# Tuning a minibinder against a galactose-binding domain

The starting design was a 91-residue minibinder, modelled with its N-terminal loop and two helices lying against the strands of a hemicentin/VWA7 galactose-binding domain-containing protein from Terriglobia.

Target: MNAAHTHPATVLRVVGNLNGTRDFEFPVDSGMASFLLLVSLQCRNAILVSRPSGAELTEANSALSVDLQAGRILRIDHPETGQWRVSLAGRGLFVLSVLARADTALTGVTFSINPGAANGEEPMSRMRNPLFGVQQDVEVHLTGQVSHLSLQLVDAAGDRVSDVGALERTAEGFYQASLTPQSERFRILVTGTDASAWPFERVYPILFRALPPK

Starting design: SKLDPKEKLNYDDPDEVEEFMDAIKGLVKGLKEAPESFKDYAKDLKDLIAHKKANGTKNAKKLAKFDEKLVKAIDKVQKTGDYGELDKLID

Computed backbone of the complex, before any changes:
């Protein structure tokens, strides 16, 4: 009998420009042993974190806390399940990351196409970069016990730019969907439910560049 | 700066020390997507170095040395655009 293992996972990754206040939410599922919240904000006014109960997170509630002039580092061990909130207030460039140790992690993303059944060549061609405007397959690898999986494309600012739809299991831990990218830059967001029926979100941290087809 | 860097870290716990280094690496990896912010973070790193040197323990000094290497690597990126040293430190 093998014990379940936690894996590094990205729950949220946002890069953008701030002029005022912006709020972000992320789910904590039941398999998350810890999360690390990392913020860089050029002209910081406030960085506030709210627990699912609505209470503001304090230094006493964290296992690791670093308060910087232009940033914030927080680690929460055994976090409450549910929707957490981050409020960033200030001006300038920011980077917000939520990195977790969790049973469920999105550890691989591969794009592929059939290079031409009409040419008599059948093998799928794996690609480092997706192709812009071309129907292709995306395969994702997830650890852990998961269900009700869906895939979306998000931009660097975390805004959803395409709903690709349901992922279908192709093998243990591997899931596939078909997509036709209409955005030049995007991240892969996978959503679903864990073994205890809690929602999860996982972002693949690479910001993909969709290349023009030849 | 009006704010001194503050940290909650048990320097006698090697797992927490390693996790703190990993957190710094994660933050710097994110900054590669917003490189104009490197100068602001380099200022924060210098404050962290001073804080860790004031602590004086072996592990705090180890972390300060890591931060010093990051400051130098960031300076090289800003002056030359060469990420080689930075990438070695955060991989």
């Amino acid at each position: 009998m093998n014990a379940a293992h936690t894996h590094p996972a990205t729950v949220l990754r946002v890069v953008g420009n701030l002029n005022g206040t912006r709020d972000f939410e992320f789910p904590v599922d039941s398999g998350m042993a810890s999360f690390l919240l990392l913020v860089s904000l050029q002209c910081r006014n406030a960085i506030l974190v709210s627990r699912p109960s609505g209470a503001e997170l304090t230094e006493a509630n964290s296992a690791l806390s670093v308060d910087l002039q232009a940033g914030r580092i927080l680690r929460i061990d055994h976090p409450e399940t549910g929707q957490w909130r981050v409020s960033l207030a200030g001006r300038g460039l920011f980077v917000l990351s939520v990195l977790a140790r969790a049973d469920t992690a999105l550890t691989g993303v591969t794009f592929s196409i059939n290079p031409g059944a009409a040419n008599g060549e059948e093998p799928m061609s794996r690609m480092r970069n997706p192709l812009f405007g071309v129907q292709q397959d995306v395969e994702v690898h997830l650890t852990g016990q998961v269900s009700h999986l869906s895939l979306q494309l998000v931009d660097a600012a975390g805004d959803r730019v395409s709903d690709v739809g349901a992922l279908e299991r192709t093998a243990e831990g591997f899931y596939q969907a078909s997509l036709t990218p209409q955005s030049e830059r995007f991240r892969i967001l996978v959503t679903g439910t864990d073994a205890s029926a809690w929602p999860f979100e996982r972002v693949y941290p690479i910001l993909f560049r969709a290349l023009p087809p030849k | 700066s009006k704010l001194d860097p503050k940290e909650k870290l048990n320097y006698d716990d090697p797992d927490e020390v390693e996790e703190f280094m990993d957190a710094i690496k994660g933050l710097v990896k994110g900054l590669k997507e917003a490189p104009e912010s490197f100068k602001d973070y380099a200022k924060d790193l210098k404050d962290l170095i001073a804080h860790k040197k004031a602590n004086g323990t072996k592990n705090a000094k180890k972390l300060a040395k890591f931060d010093e290497k990051l400051v130098k690597a960031i300076d090289k990126v800003q002056k030359t655009g060469d990420y080689g040293e930075l990438d070695k430190l955060i991989d």

The binder's loop formed backbone hydrogen bonds with target Ser65 and Asp67. Helix 1 laid Phe20, Ala23 and Leu27 on a hydrophobic patch (target Leu36, Leu38, Leu64, Val66 and Ile73), flanked by salt bridges to target arginines. Helix 2 gathered Tyr41, Asp44 and Leu48 around target Leu68.

All structures and binding effects here were computed, not measured, and may be mistaken. Each step was compared with the parent sequence, meaning the best design up to that point. Substitutions always refer to the binder.

## The N-terminal loop and the helical face

Step 1 was Lys6Arg+Glu7Lys. Lys6 had shared a backbone hydrogen bond with target Asp67, and Glu7 had rested against target Val66. The predicted effect was negative. Arg6 only grazed the target, Lys7 found no lasting contact, and binder Lys8 lost its backbone bond to target Ser65. Side chains can evidently influence backbone pairing, perhaps by altering the loop's shape.

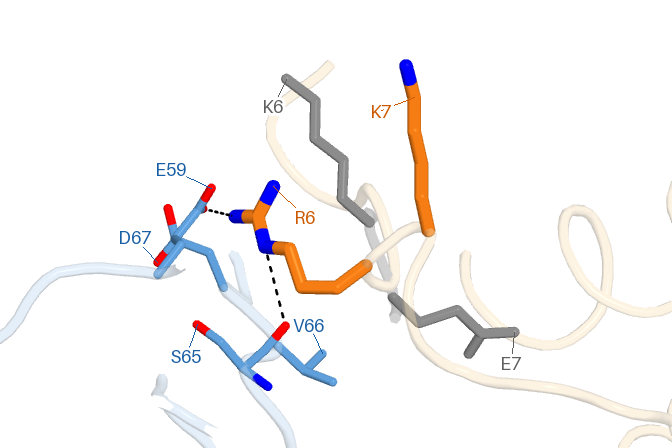
Lys6Arg+Glu7Lys near target Ser65, Val66 and Asp67, with old side chains overlaid in gray, new ones in orange and target residues in blue. These views use one predicted model apiece and draw its polar contacts as dashes; the description keeps to bonds found in a majority of the models.

Step 2 tried Lys8Met+Leu31Ile. Lys8 had hydrogen-bonded to the backbone of target Ser62 and Ser65, while Leu31 had brushed target Ser40. The variant was predicted to bind far more weakly and could not be placed reliably. Methionine lacks lysine's hydrogen-donating amine, which may have loosened the loop, though Ile31 could also have contributed.

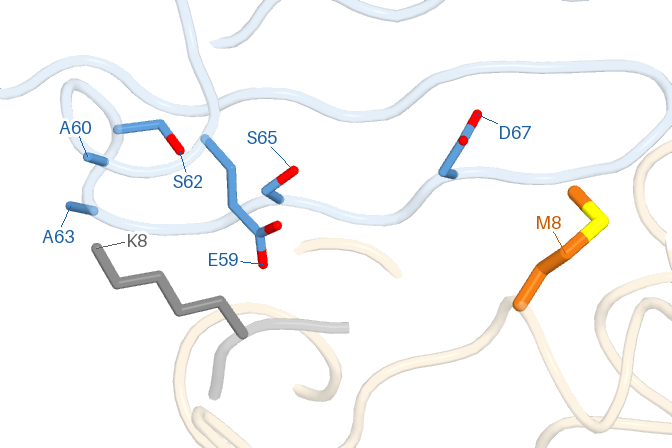
Lys8Met, overlaid on the parent pose near target Glu59, Ser62 and Ser65.

Step 3 combined Leu3Val+Lys6Glu+Asp44Val. Leu3 had skimmed target Gln69, and Lys6 had paired with target Asp67. Asp44 had leaned on target Leu68 and Gln69 and bonded to the backbone of Gln69 and Ala70. The predicted effect was strongly negative, with no dependable pose. Valine's side chain cannot hydrogen-bond, and Glu6 may have repelled target Asp67.

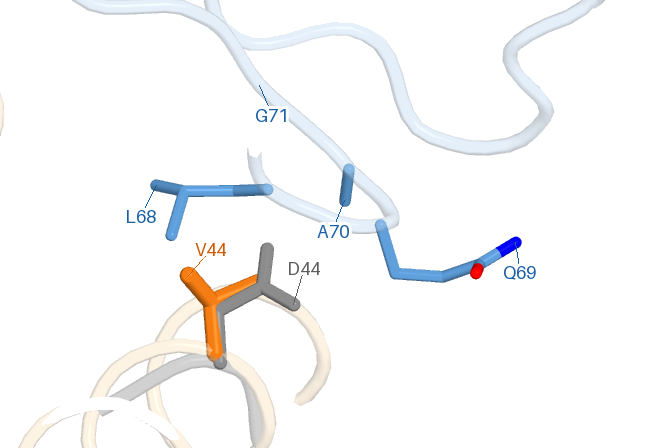
Asp44Val, overlaid on the parent pose near target Leu68, Gln69 and Ala70.

In step 4, Lys8Arg+Gly30Ala replaced the lysine bonded to target Ser62 and Ser65 and a glycine lying close to target Arg13 and Val95. Much weaker binding was predicted. Arg8 kept both bonds and reached target Glu59, Ala30 made only light contacts, and binder Asp40 lost its hydrogen bond to target Gln42. These modest changes did not explain so large a drop.

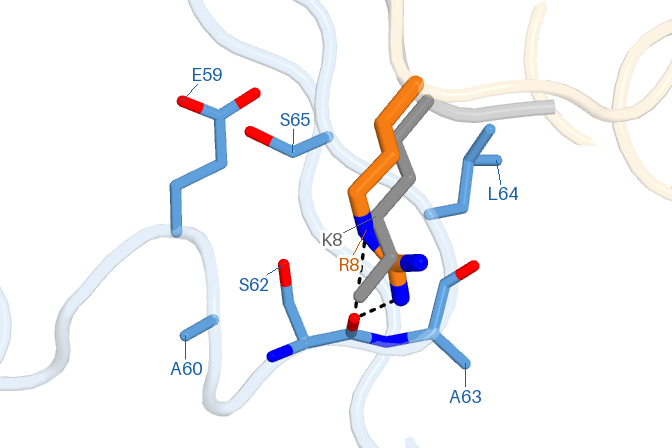
Lys8Arg beside target Glu59, Ser62 and Ser65.

## The helices across the target's strands

Step 5 introduced Ile24Leu+Gly30Tyr. Both old residues had made only glancing contacts, Ile24 with target Ile73 and Gly30 with target Arg13 and Val95. The predicted effect was large and negative, and no clear binding arrangement emerged. Together with step 4, this suggested that position 30 had little room for a side chain, although neither step changed it alone.

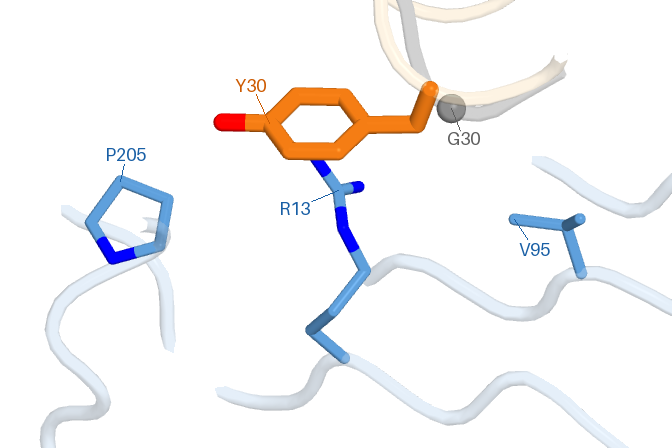
Gly30Tyr, overlaid on the parent pose near target Arg13, Val95 and Pro205.

Step 6 was Gly30Asp+Glu36Lys+Ser37Ala. Gly30 had sat by target Arg13 and Val95, Glu36 had lain against target Leu93, and Ser37 had brushed target Ser40, Gln42 and Leu93. This design was predicted to bind much more weakly, and its placement was uncertain. Crowding at position 30 remained plausible, as did a cost from reversing the charge at 36.

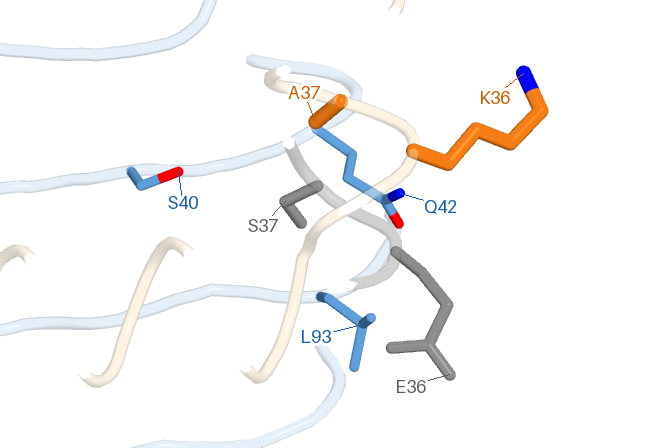
Glu36Lys+Ser37Ala, overlaid on the parent pose near target Ser40, Gln42 and Leu93.

In step 7, Leu27Glu+Leu48Ile changed two leucines, the first covering target Leu38 and Ile73 and the second touching target Leu68. The predicted effect was sharply negative, leaving no credible pose. A likely contributor was Glu27, since burying a carboxylate against hydrophobic residues strips away its water without supplying a polar partner.

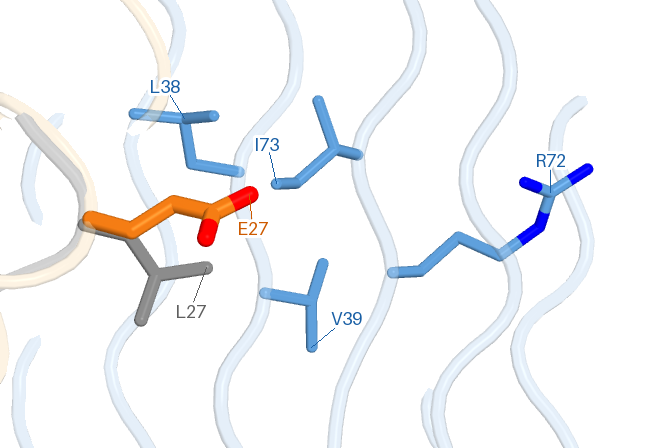
Leu27Glu, overlaid on the parent pose near target Leu38 and Ile73.

Step 8 tested Lys6Leu+Asp40Leu, at residues that had hydrogen-bonded to target Asp67 and Gln42, respectively. The variant was predicted to bind more weakly. The binder shifted, bringing Leu6 onto target Val66 and Leu40 onto target Gln69 and Ala70. Helix 1 gained contacts, but binder Glu7 and Phe20 left target Val66, and the loop's backbone pairing was lost. The added packing apparently did not repay those losses.

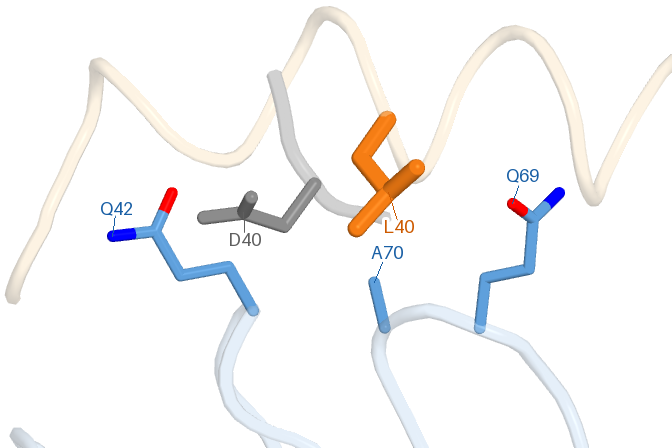
Asp40Leu beside target Gln42, Gln69 and Ala70.

Step 9, Glu19Asn+Asp40Gln, exchanged two acids for amides. Glu19 had formed a salt bridge with target Arg75, and Asp40 a hydrogen bond with target Gln42. Predicted binding fell steeply, and the complex could not be modelled with confidence. Amides can hydrogen-bond but cannot form salt bridges, so the charge at one or both sites may have mattered.

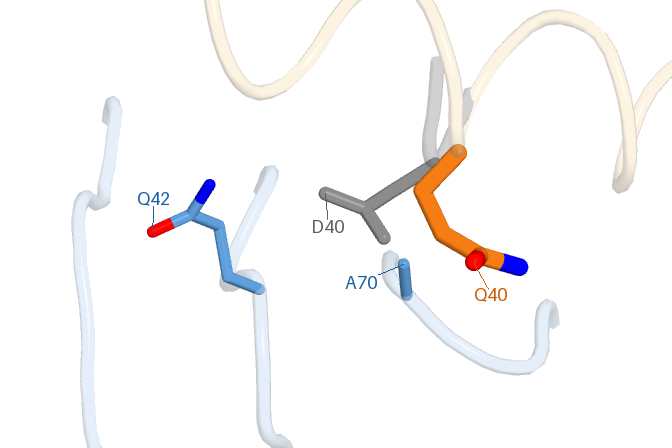
Asp40Gln, overlaid on the parent pose near target Gln42 and Ala70.

Step 10 paired Leu9Tyr+Leu27Ile. Leu9 had rested on target Leu64, and Leu27 on target Leu38 and Ile73. The predicted effect was strongly negative, with no trustworthy pose. Tyrosine is bulkier than leucine and isoleucine branches nearer the backbone, so shape probably counted at one or both sites. The starting design was still the parent sequence.

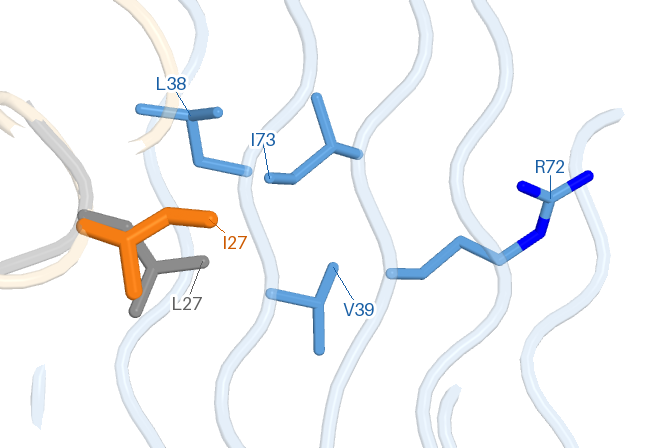
Leu27Ile, overlaid on the parent pose near target Leu38 and Ile73.

## Helix 1 and the target's arginines

Step 11 was Glu19Asp+His51Lys+Lys52Tyr. Glu19 had bridged to target Arg75, whereas His51 and Lys52 had made no persistent target contact. The variant was predicted to bind more tightly and became the parent sequence. Asp19 kept the salt bridge and also packed against target Arg75, while Lys51 and Tyr52 stayed off the interface. The shorter acid may have fitted more snugly, but indirect help from the other two substitutions could not be excluded.

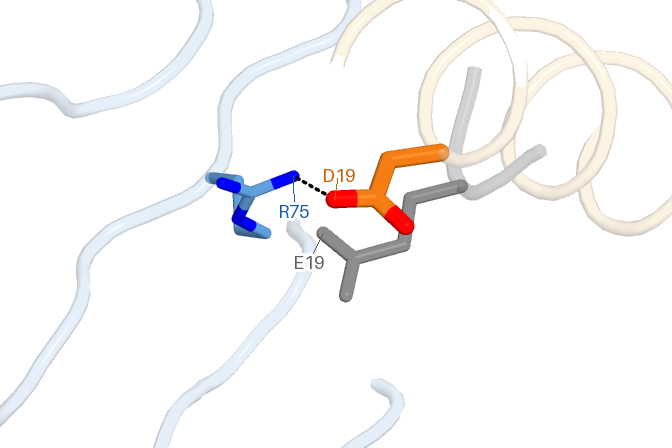
Glu19Asp beside target Arg75.

Step 12 tried Asp19Tyr+Phe20Trp+Glu36Met. Asp19 had held target Arg75, Phe20 had covered target Leu64, Val66 and Ile73, and Glu36 had touched target Leu93. A large negative effect was predicted. In a shifted pose, Tyr19 hydrogen-bonded to target Ser34, Met36 spread over more surface, and binder Glu16 and Asp22 formed new salt bridges. However, Trp20 and binder Leu9 no longer reached target Leu64, and binder Lys8 lost its bonds to target Ser62 and Ser65. The larger rings may have levered the loop away.

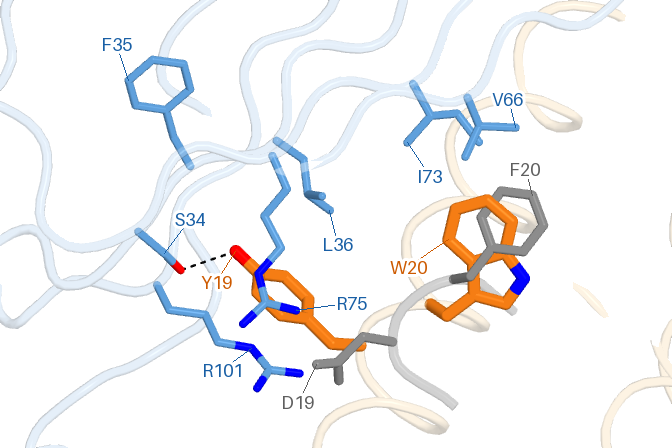
Asp19Tyr+Phe20Trp among target Ser34, Leu36, Val66, Ile73, Arg75 and Arg101.

In step 13, Asp19Ser+Ala23Ile altered the partner of target Arg75 and the alanine seated on target Leu36. The design was predicted to bind far more weakly. Ser19 hardly reached the arginine, and Ile23 added a contact with target Ile73. Binder Lys8, Leu9 and Leu31 lost interactions with target Ser65, Leu64 and Ser40, respectively. The missing charge, the extra bulk or both could have been responsible.

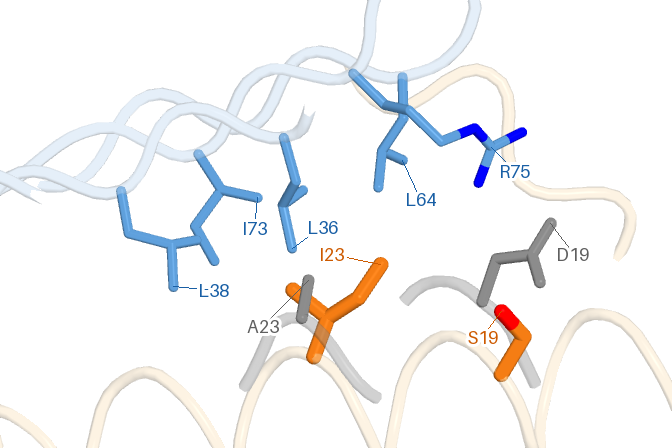
Asp19Ser+Ala23Ile near target Leu36, Ile73 and Arg75.

Step 14 combined Ser1Asn+Leu9Met+Glu33Leu. Ser1 had no stable target partner, Leu9 had touched target Leu64, and Glu33 had bridged target Arg13 and Arg187 while resting on target Val15. The predicted effect was heavily negative, and the pose was unresolved. Leucine cannot pair with either arginine, a plausible cause, though the other substitutions may have shared in it.

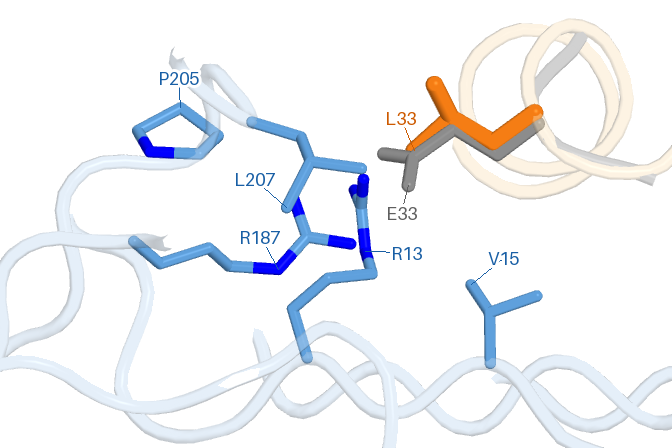
Glu33Leu, overlaid on the parent pose near target Arg13, Val15 and Arg187.

## Along the target strand from Leu64 to Asp67

Step 15 was Glu18Asp+Phe20Leu. Glu18 had made no lasting target contact, while Phe20 had lain across target Leu64, Val66 and Ile73. The predicted effect was positive, and both substitutions entered the parent sequence. Leu20 kept the same partners, Asp18 remained off the interface, and binder Lys6 gained packing against target Asp67. A smaller hydrophobic residue may have let helix and loop settle together, although Leu20 was not tested alone.

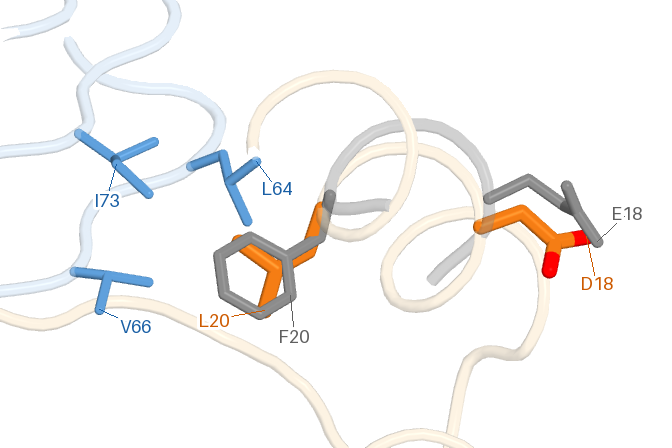
Glu18Asp+Phe20Leu with target Leu64, Val66 and Ile73.

Step 16 introduced Lys6Leu+Lys8Asp. Lys6 had bonded to target Ser65 and lain against target Asp67, and Lys8 had bonded to the backbone of target Glu59, Ser62 and Ser65. The variant was predicted to bind much more weakly and was dropped. Leu6 merely grazed target Val66, and Asp8 sat near the like-charged target Glu59. Binder Ala23 gained some packing, but binder Leu20 and Asp40 lost some. Removing two positive charges and adding an acid probably suited this acidic edge poorly.

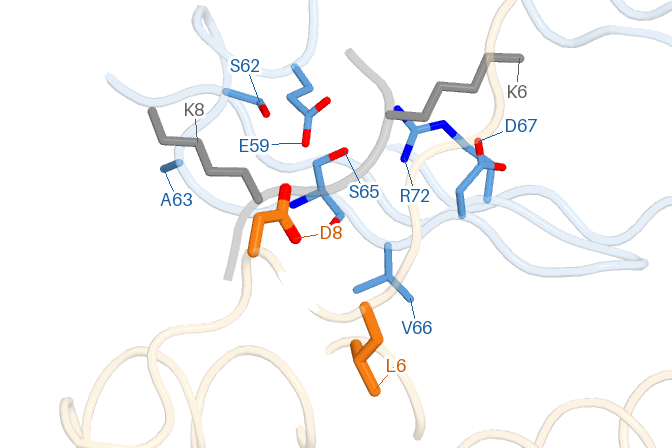
Lys6Leu+Lys8Asp near target Glu59, Ser65, Val66 and Asp67.

## The whole interface

The best design came from step 15 and carried Glu18Asp+Glu19Asp+Phe20Leu+His51Lys+Lys52Tyr. It was predicted to bind far more tightly than the starting design, with a confidently modelled interface.

Final design: SKLDPKEKLNYDDPDEVDDLMDAIKGLVKGLKEAPESFKDYAKDLKDLIAKYKANGTKNAKKLAKFDEKLVKAIDKVQKTGDYGELDKLID

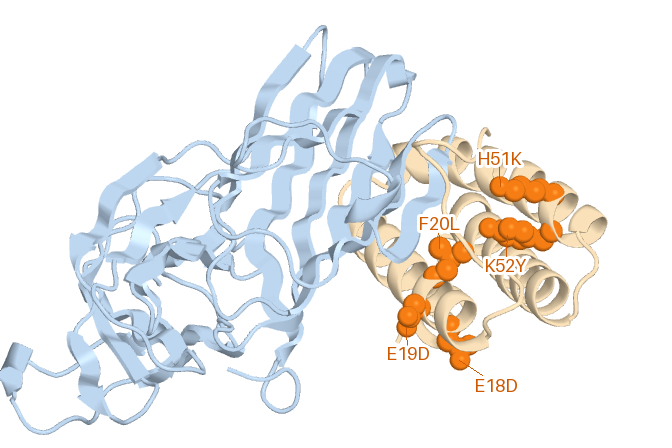
The final complex, with the target in pale blue, the binder in pale orange and side chains that differ from the start as orange spheres.

The predictions favored a binder whose loop paired with the backbone at target Ser65, with lysines at 6 and 8 and leucine at 9. On helix 1, they favored acids facing the target's arginines (Asp19 and Glu33), with Leu20, Ala23 and Leu27 on the hydrophobic patch and glycine at 30. On helix 2, the best design kept Asp40 and Asp44 for hydrogen bonds, Glu36 against target Leu93, and Tyr41 and Leu48 against target Leu68.

Because every step changed several residues, these preferences remain inferences. The predictions argued against neutralizing the binder's interface acids, placing an acid at 8 or 27, and adding bulk at 20, 23 or 30. Extra contacts also deserved caution: whenever they came with the loss of the loop's backbone pairing, predicted binding was weaker.